The target was a phage tail assembly chaperone (TAC) family protein from Moraxella boevrei, or possibly one domain of it.

Target sequence: MNLKDKILALAVANTVVAVASDNVPEGIFVKKLSIGEREIYAKKIDKAMKKSKDNAMNALAFCLVACDEHGEPIFSEDDIDDVNKLPSDLVLDVLDTFNQINGFSQKSQKAVDTAEKN

The binder was a nanobody of 115 residues, numbered here sequentially and not by an antibody scheme.

Starting sequence: QVQLQESGGGLVQAGGSLRLSCAASGSTVSDNPTTWYRQAPGKQREWVATMKSSGSPFYASSVEGRFTLSRDNAKNTVYLQMNSLKPEDTAVYYCNLQKDYIQYWGQGTQVTVSS

Co-folded model of the target and the binder:
């Protein structure tokens, strides 16, 4: 198998990670995103920032990232107002797990970004 | 450095049992949740079971009633008891520990269930 084929064999499928926090109900997962999915997610977050929805950014992110064990979304963007009423530690633990596995964490992403960006 | 070492895999006939172990170092299983995943050839990795740090286990519907998580805090080890094994349980089983939202993975142990 040549190098190109070996690299493409690493294509991300719907691989879920359980959110293993005592603050989070059983059955909530997050996905490791492909580079294409990451760009789509980033664009949705950026669009919401430009509409002055900063006070709902965590709720929007939660709606976009929370999935079941099969990788299917649990919420839609229509649920933002309801998600804003959830306990903050529930929402933030889900988002922190998602951010860590996808390299949005400032600690892990900063080290990688420093090595790659010039 | 957090390290995980799985053991207990092997070849077993359908209806048989195996017990997988995941020994941790560099972190404790009593303070950090642990999860078993599995991946069959040509399939996506799937979630099997999670032990919350509180010690409360929960399971995928495909294994509930057949698989049991337990842990031994003195040995810093989590166990997956697998009973009534089926050919569709054939996979590489991976142990995972989450600390500070970082996912740590073992190298996996092969379980093969023959009909």
């Amino acid at each position: 198998m040549n190098l190109k084929d070996k690299i493409l064999a690493l294509a991300v499928a719907n691989t879920v990670v359980a959110v293993a926090s005592d603050n989070v109900p059983e059955g909530i997962f997050v996905k490791k995103l492909s580079i294409g999915e990451r760009e789509i997610y980033a664009k949705k977050i950026d669009k919401a920032m430009k509409k002055s929805k900063d006070n709902a950014m965590n709720a929007l992110a939660f709606c976009l990232v929370a999935c079941d064990e099969h990788g299917e979304p649990i919420f839609s963007e229509d649920d933002i107002d309801d998600v804003n009423k959830l306990p903050s530690d529930l929402v933030l633990d889900v988002l922190d797990t998602f951010n860590q596995i996808n390299g949005f964490s400032q600690k892990s992403q900063k080290a990688v970004d420093t090595a790659e960006k010039n | 450095q957090v390290q995980l070492q799985e053991s207990g895999g092997g070849l077993v006939q359908a209806g048989g049992s195996l017990r997988l172990s995941c020994a941790a170092s560099g972190s404790t299983v009593s303070d950090n949740p642990t999860t078993w995943y599995r991946q069959a050839p040509g399939k996506q990795r799937e979630w099997v079971a999670t032990m919350k740090s509180s010690g409360s286990p929960f399971y995928a519907s495909s294994v509930e009633g057949r698989f049991t998580l337990s842990r031994d805090n003195a040995k810093n080890t989590v166990y997956l008891q697998m009973n009534s094994l089926k050919p569709e349980d054939t996979a590489v089983y991976y142990c995972n520990l989450q600390k500070d939202y970082i996912q740590y993975w073992g190298q996996g142990t092969q379980v093969t269930v023959s009909s």

The site comprised a strand and adjoining loops, including target Val17, Ala20, Asp22, Glu26 and Phe29, and a helix bearing Asp93, Asp96, Thr97 and Gln100. The nanobody's framework, CDR1 and CDR2 covered the strand and loops, while CDR3 reached the helix. All structures were modeled, and every binding effect is a prediction drawn from them, not a measurement. Each design was built on the best so far, the incumbent.

The predicted affinity conferred by T50D/I102L trailed that of the starting design by far. Thr50 in CDR2 had grazed target Ala18 and Ala20, and Ile102 in CDR3 had rested against target Gln100. The variant could not be placed reliably, though a carboxylate beside two alanines would plausibly lack polar partners.

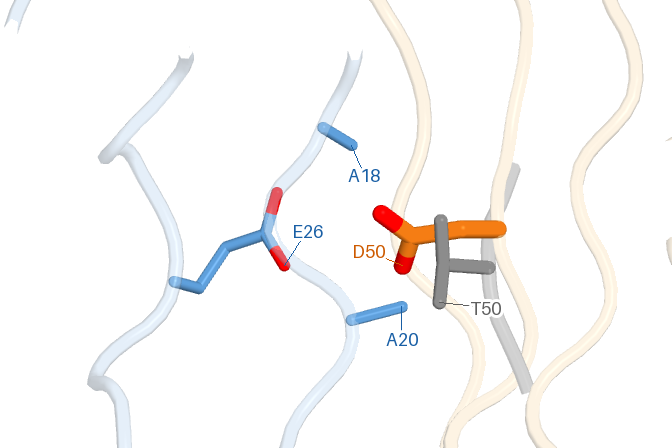
T50D near target Ala18, Ala20 and Glu26, with the old side chain gray, the new one orange and target residues blue. These views use one predicted model apiece and draw its polar contacts as dashes; the discussion ignores those that don't recur across predictions.

With S53Y/Q98V, the modeled hold on the target loosened sharply. Ser53 in CDR2 had hydrogen-bonded to target Asp22, and Gln98 in CDR3 had lightly touched target Ala18, Ala20 and Thr97. No dependable complex emerged, so crowding by the tyrosine was only a conjecture.

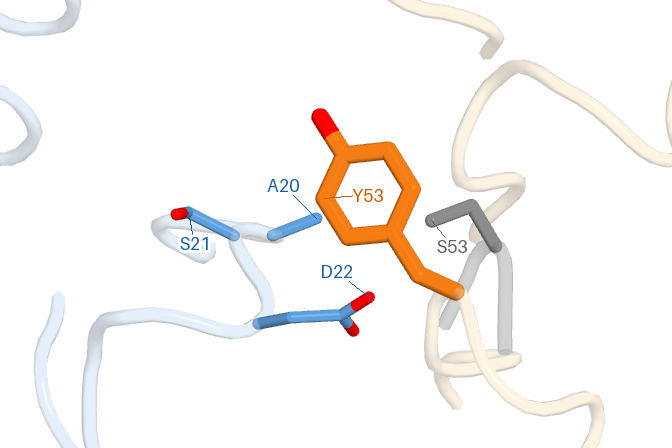
S53Y, laid onto the earlier design's pose, near target Ala20, Ser21 and Asp22.

With F58W/Y101N in place, the target was predicted to be engaged better, and this design became the incumbent. In CDR2, Phe58 had lain against target Glu26, whereas the broader tryptophan ring also covered Gly27 and Phe29. In CDR3, Tyr101 had hydrogen-bonded to target Asp93 and lain along the helix; the shorter asparagine bonded to Asp96 and Thr97 instead. Either mutation could have supplied the gain.

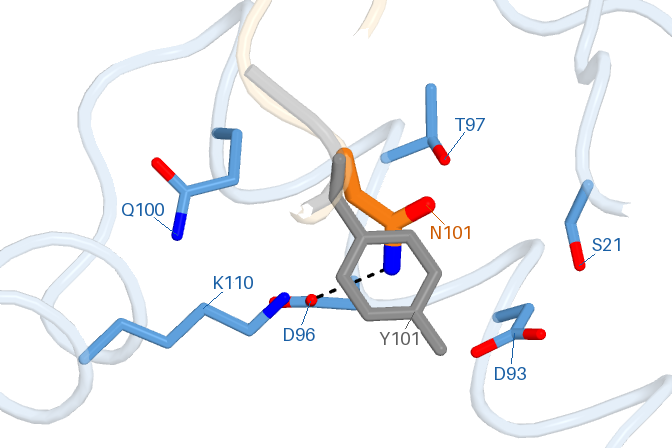
Y101N near target Asp93, Asp96, Thr97 and Gln100.

After S53G/N101D/I102F, the binder was expected to bind more loosely. Gly53 lost the serine's bond to target Asp22, while Phe102 met target Gln100 as isoleucine had. Asp101 gave up both of the asparagine's hydrogen bonds and brought a negative charge close to target Asp93 and Asp96, making repulsion a likely contributor.

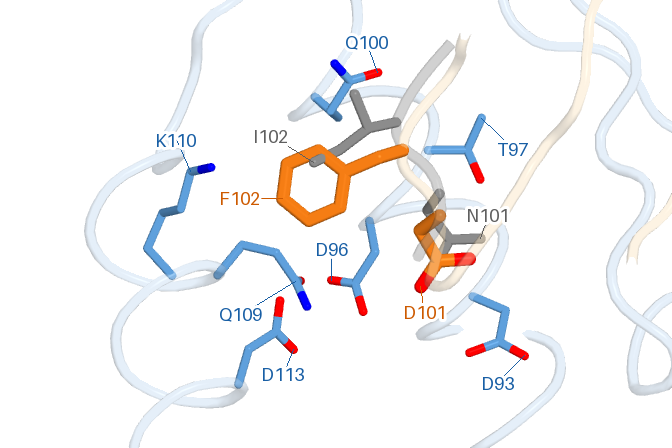
N101D/I102F near target Asp93, Asp96, Thr97 and Gln100.

The S53D/Q98R variant was computed to bind far less strongly than the incumbent, and its position on the target was uncertain. An acid replaced the serine that had bonded to target Asp22, inviting repulsion. A long, charged arginine replaced the glutamine that had skimmed target Ala18 through Ser21 and Thr97, where room may have been scarce.

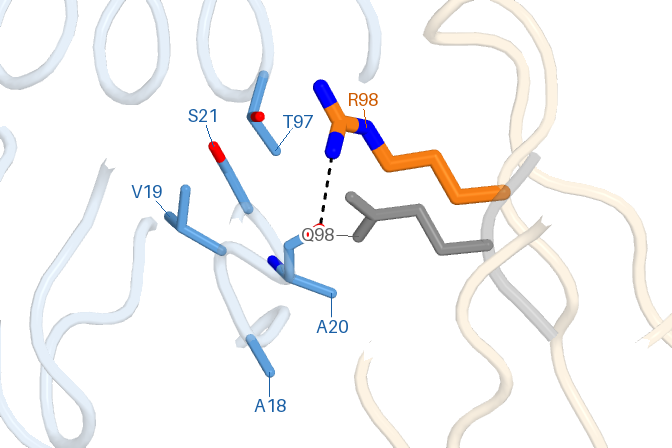
Q98R near target Ala18, Val19, Ala20, Ser21 and Thr97.

When P33N/S53F was applied, predicted binding fell steeply. Pro33 in CDR1 had fitted against target Ala20, a nonpolar pairing that asparagine would imitate poorly, and phenylalanine could not supply Ser53's bond to target Asp22. No reliable structure resulted, but a second aromatic at position 53 had now accompanied a large loss.

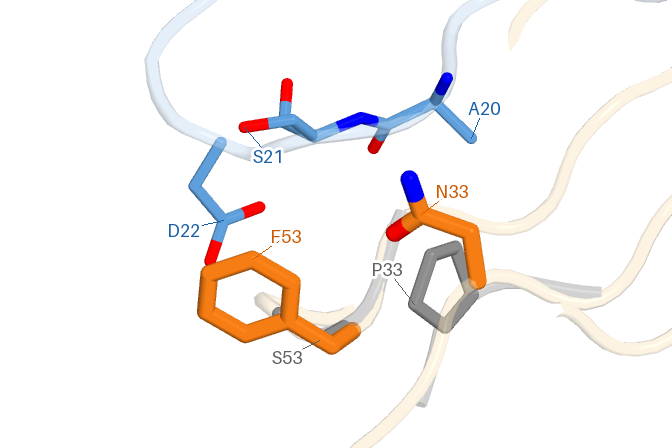
P33N/S53F, laid onto the earlier design's pose, near target Ala20, Ser21 and Asp22.

The affinity predicted for K52G/W58F lay far below the incumbent's, with no trustworthy placement. Lys52 in CDR2 had brushed target Ala20, Ser21, Asp22 and Val24, and Trp58 had covered target Glu26, Gly27 and Phe29. Since the starting design had docked with Phe58, removal of the lysine was suspect, perhaps because glycine made the loop more flexible.

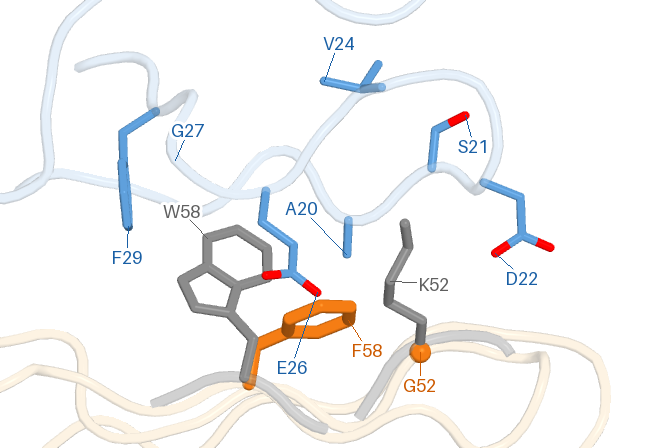
K52G/W58F, laid onto the earlier design's pose, near target Asp22, Val24, Glu26 and Phe29.

With W58F/N101Y/I102S, the computed hold weakened. Phe58 retained only target Glu26, and Tyr101 exchanged the bonds to target Asp96 and Thr97 for one to Asp93. Ser102 scarcely reached target Gln100. The design amounted to the starting sequence with a shorter side chain at 102, and the thinner packing may have explained the loss.

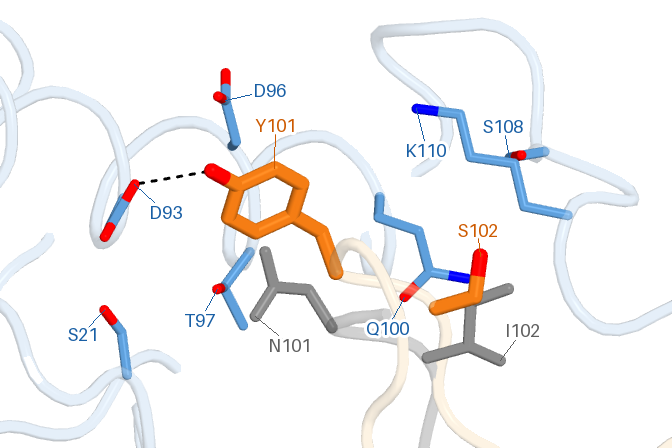
N101Y/I102S near target Asp93, Asp96, Thr97 and Gln100.

With P33G/T50I, modeled engagement was worse than the incumbent's. Gly33 kept only a trace of the proline's contact with target Ala20, which Ile50 now pressed against. The binder's Lys52 gained contacts with target Ala20 and Ser21, including a hydrogen bond to the Ser21 backbone, while framework Arg45 lost target Thr15. The gains apparently did not offset these losses or the flexibility of glycine.

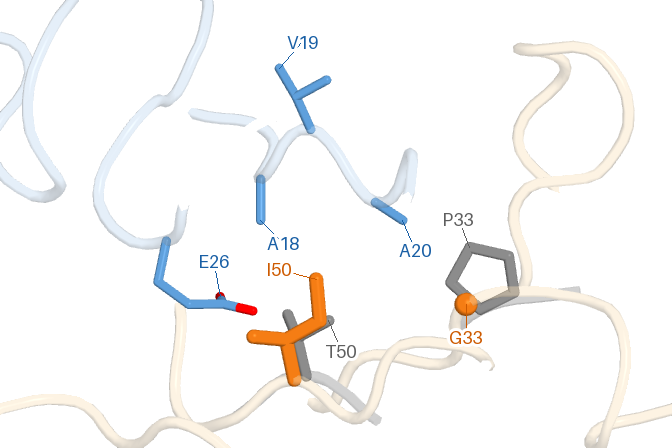
P33G/T50I near target Ala18, Val19, Ala20 and Glu26.

After P33V/S54Y/N101Y, much looser binding was predicted, and the model gave no credible complex. The mutations replaced the proline against target Ala20, a CDR2 serine at the edge of target Asp22, and the asparagine bonded to target Asp96 and Thr97. Tyr101 had docked before, so suspicion fell on the other two.

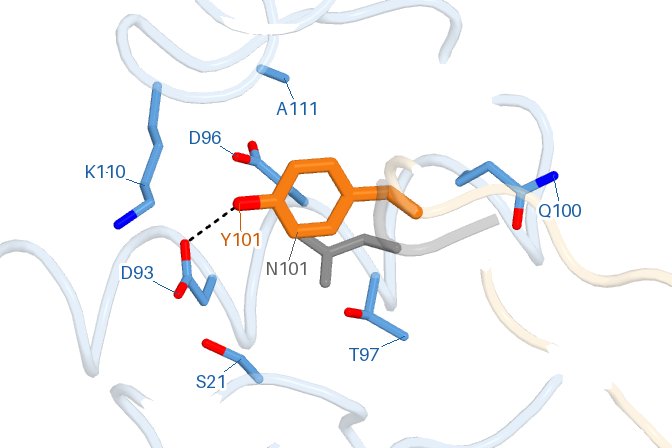
N101Y near target Asp93, Asp96, Thr97 and Gln100.

The W58M/Q98M variant was predicted to bind far less strongly, again without a settled position. Flexible methionine could hardly reproduce the flat face that Trp58 had presented to target Glu26, Gly27 and Phe29. The binder also lost the Gln98 amide near target Ala18 through Ser21, and the two effects could not be separated.

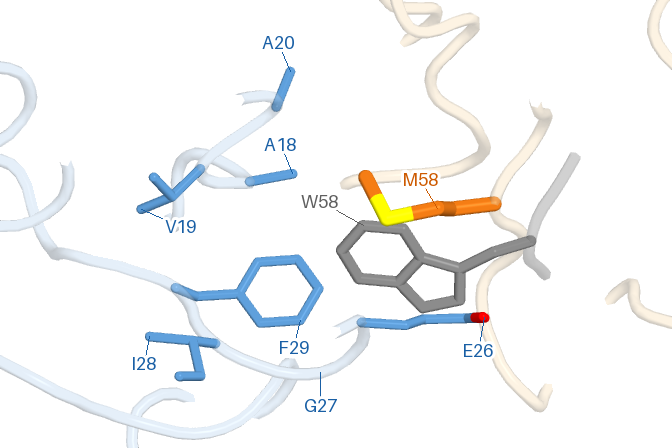
W58M near target Glu26, Gly27, Ile28 and Phe29.

On applying S56T/P57L/N101Y, predicted binding rose, giving a new incumbent. In CDR2, Thr56 grazed target Glu26 as serine had, while Leu57 lost the proline's faint contact with it. Tyr101 traded the asparagine's bonds for one to target Asp93 and lay against Asp96 and Gln100. Elsewhere, the binder's Lys52 formed a salt bridge with target Glu26, and Ser54 hydrogen-bonded to target Asp22. Removing the proline may have let CDR2 settle against this acidic loop, although no mutation was isolated.

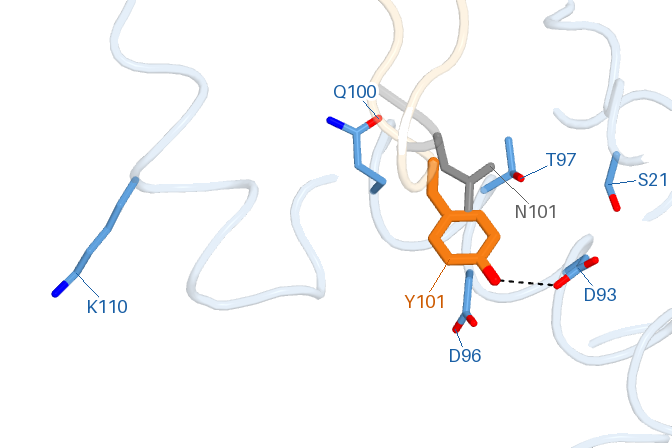
N101Y near target Asp93, Asp96, Thr97 and Gln100.

The computed affinity conferred by I102S/Q103E fell short of the incumbent's. In CDR3, Ser102 swapped packing against target Gln100 for a hydrogen bond, and Glu103 kept target Val17 while adding Ile101. The binder's Gln98 gained bonds to the target backbone at Ala18 and Ala20, but Arg45 lost target Thr15. The added bonds did not foretell the result; possibly a charge was costly beside nonpolar residues.

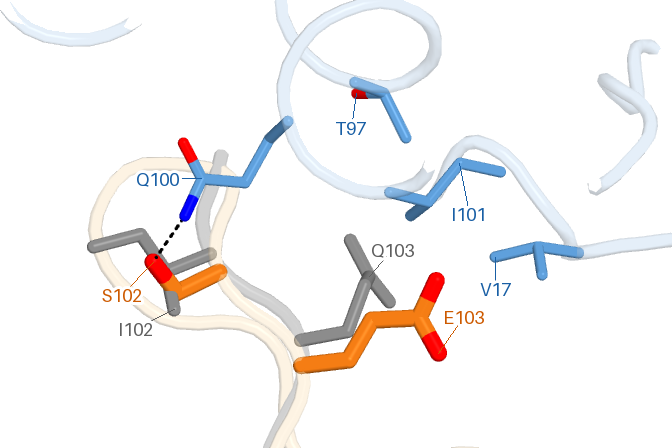
I102S/Q103E near target Val17, Thr97, Gln100 and Ile101.

With T50S/S53A, the predicted hold tightened, and this design became the incumbent. Ser50 touched target Ala18 and Ala20 as lightly as threonine had, and Ala53 gave up the hydrogen bond to target Asp22 for a glancing contact. The contacts did not explain the gain. They did suggest that the bond was dispensable, at least with the binder's Ser54 also bonded to Asp22.

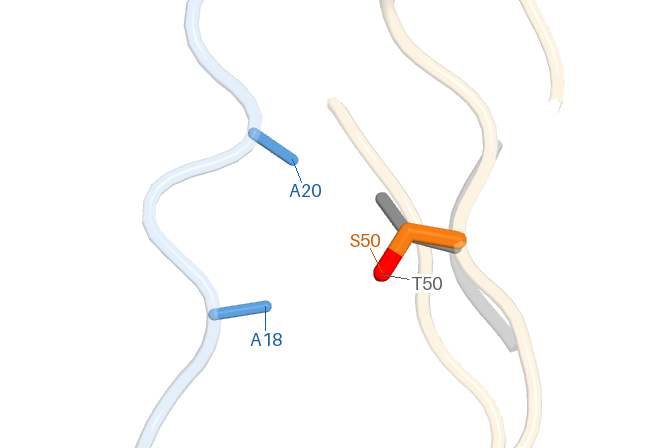
T50S near target Ala18 and Ala20.

With S50T/W58G in place, the modeled target was engaged far worse. Thr50 made the same slight contacts as serine, but Gly58 abandoned target Gly27 and Phe29 and hardly reached Glu26. The binder's Lys52 gained target Ala20, while Tyr101 lost target Thr97. Since earlier incumbents had carried Thr50, the missing ring was the likelier cause.

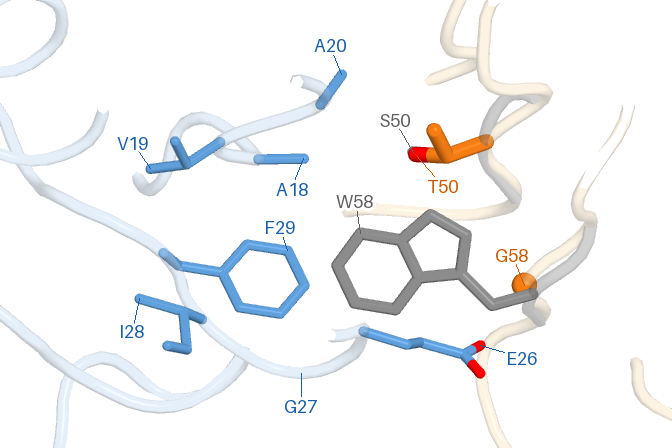
S50T/W58G near target Ala18, Ala20, Glu26, Gly27 and Phe29.

After S54F/Y101D, the binder was expected to bind far more loosely and could not be positioned with confidence. Ser54 had bonded to target Asp22 through both backbone and side chain, and phenylalanine lacked the hydroxyl. Aspartate replaced the tyrosine spanning target Asp93, Asp96, Thr97 and Gln100, presumably setting acid against acid again.

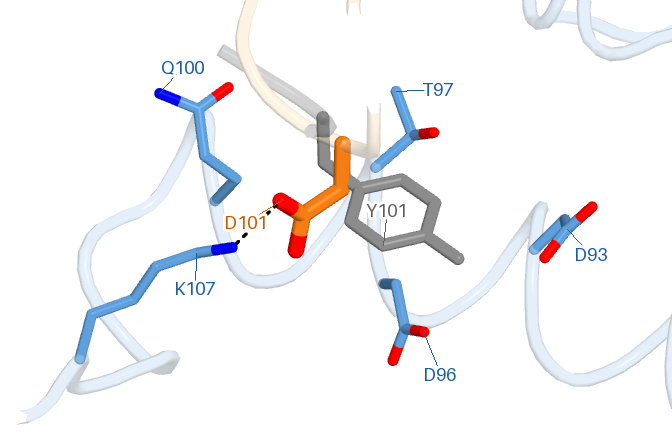
Y101D near target Asp93, Asp96, Thr97 and Gln100.

The P33L/Y101R/I102L variant was computed to bind less strongly than the incumbent. Leu33 reached target Ala18 as well as Ala20. Arg101 formed a salt bridge with target Asp96, but lost Asp93 and Thr97 and approached the like charge of Lys107. Leu102 moved from target Gln100 to Ala111. Framework Tyr37 shifted its backbone bond from target Ala18 to Val16, with new framework packing at Thr15 and Val16, and the binder's Lys52 lost target Ser21 and Asp22. The interface seemed to have slipped, outweighing the salt bridge.

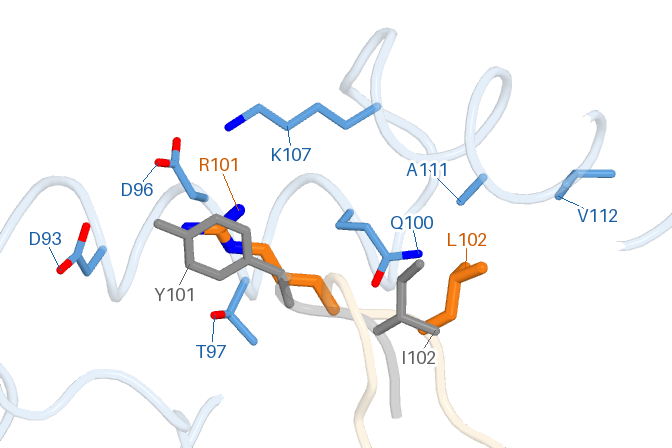
P33L/Y101R/I102L, shown at positions 101 and 102, near target Asp93, Asp96, Gln100, Lys107 and Ala111.

The best design overall carried T50S/S53A/S56T/P57L/F58W, all in CDR2, with Tyr101 restored. It was predicted to bind far better than the starting design, through a confidently modeled interface.

Final sequence: QVQLQESGGGLVQAGGSLRLSCAASGSTVSDNPTTWYRQAPGKQREWVASMKASGTLWYASSVEGRFTLSRDNAKNTVYLQMNSLKPEDTAVYYCNLQKDYIQYWGQGTQVTVSS

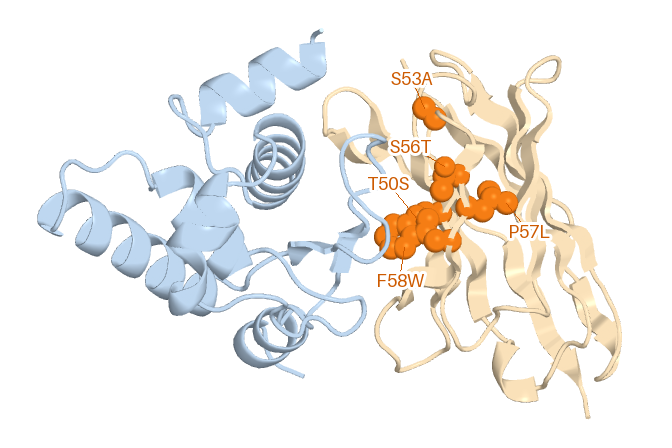
The final complex, with the target pale blue, the binder pale orange and side chains that differ from the start as orange spheres.

The predictions favored a broad aromatic at binder position 58, with tryptophan covering target Glu26, Gly27 and Phe29. They favored Lys52 paired with target Glu26, Ser54 bonded to target Asp22, small uncharged residues at 50 and 53, and Pro33 against target Ala20. On the target helix, they favored a neutral hydrogen-bonding residue at binder position 101, tyrosine reaching Asp93 or asparagine reaching Asp96 and Thr97, with Ile102 against target Gln100. The unmutated framework completed the interface: Tyr37 met target Val17 and the Ala18 backbone, Gln44 bonded to the target's Asn14 backbone, and Trp47 lay against target Phe29 and Glu69.

The predictions disfavored designs with aspartate at binder position 50, 53 or 101, aromatics at 53 or 54, a smaller residue in place of Trp58, or replacements for Pro33, Lys52, Gln98 or Ile102. Because mutations always came in groups, these preferences remained inferences from recurring patterns and modeled contacts.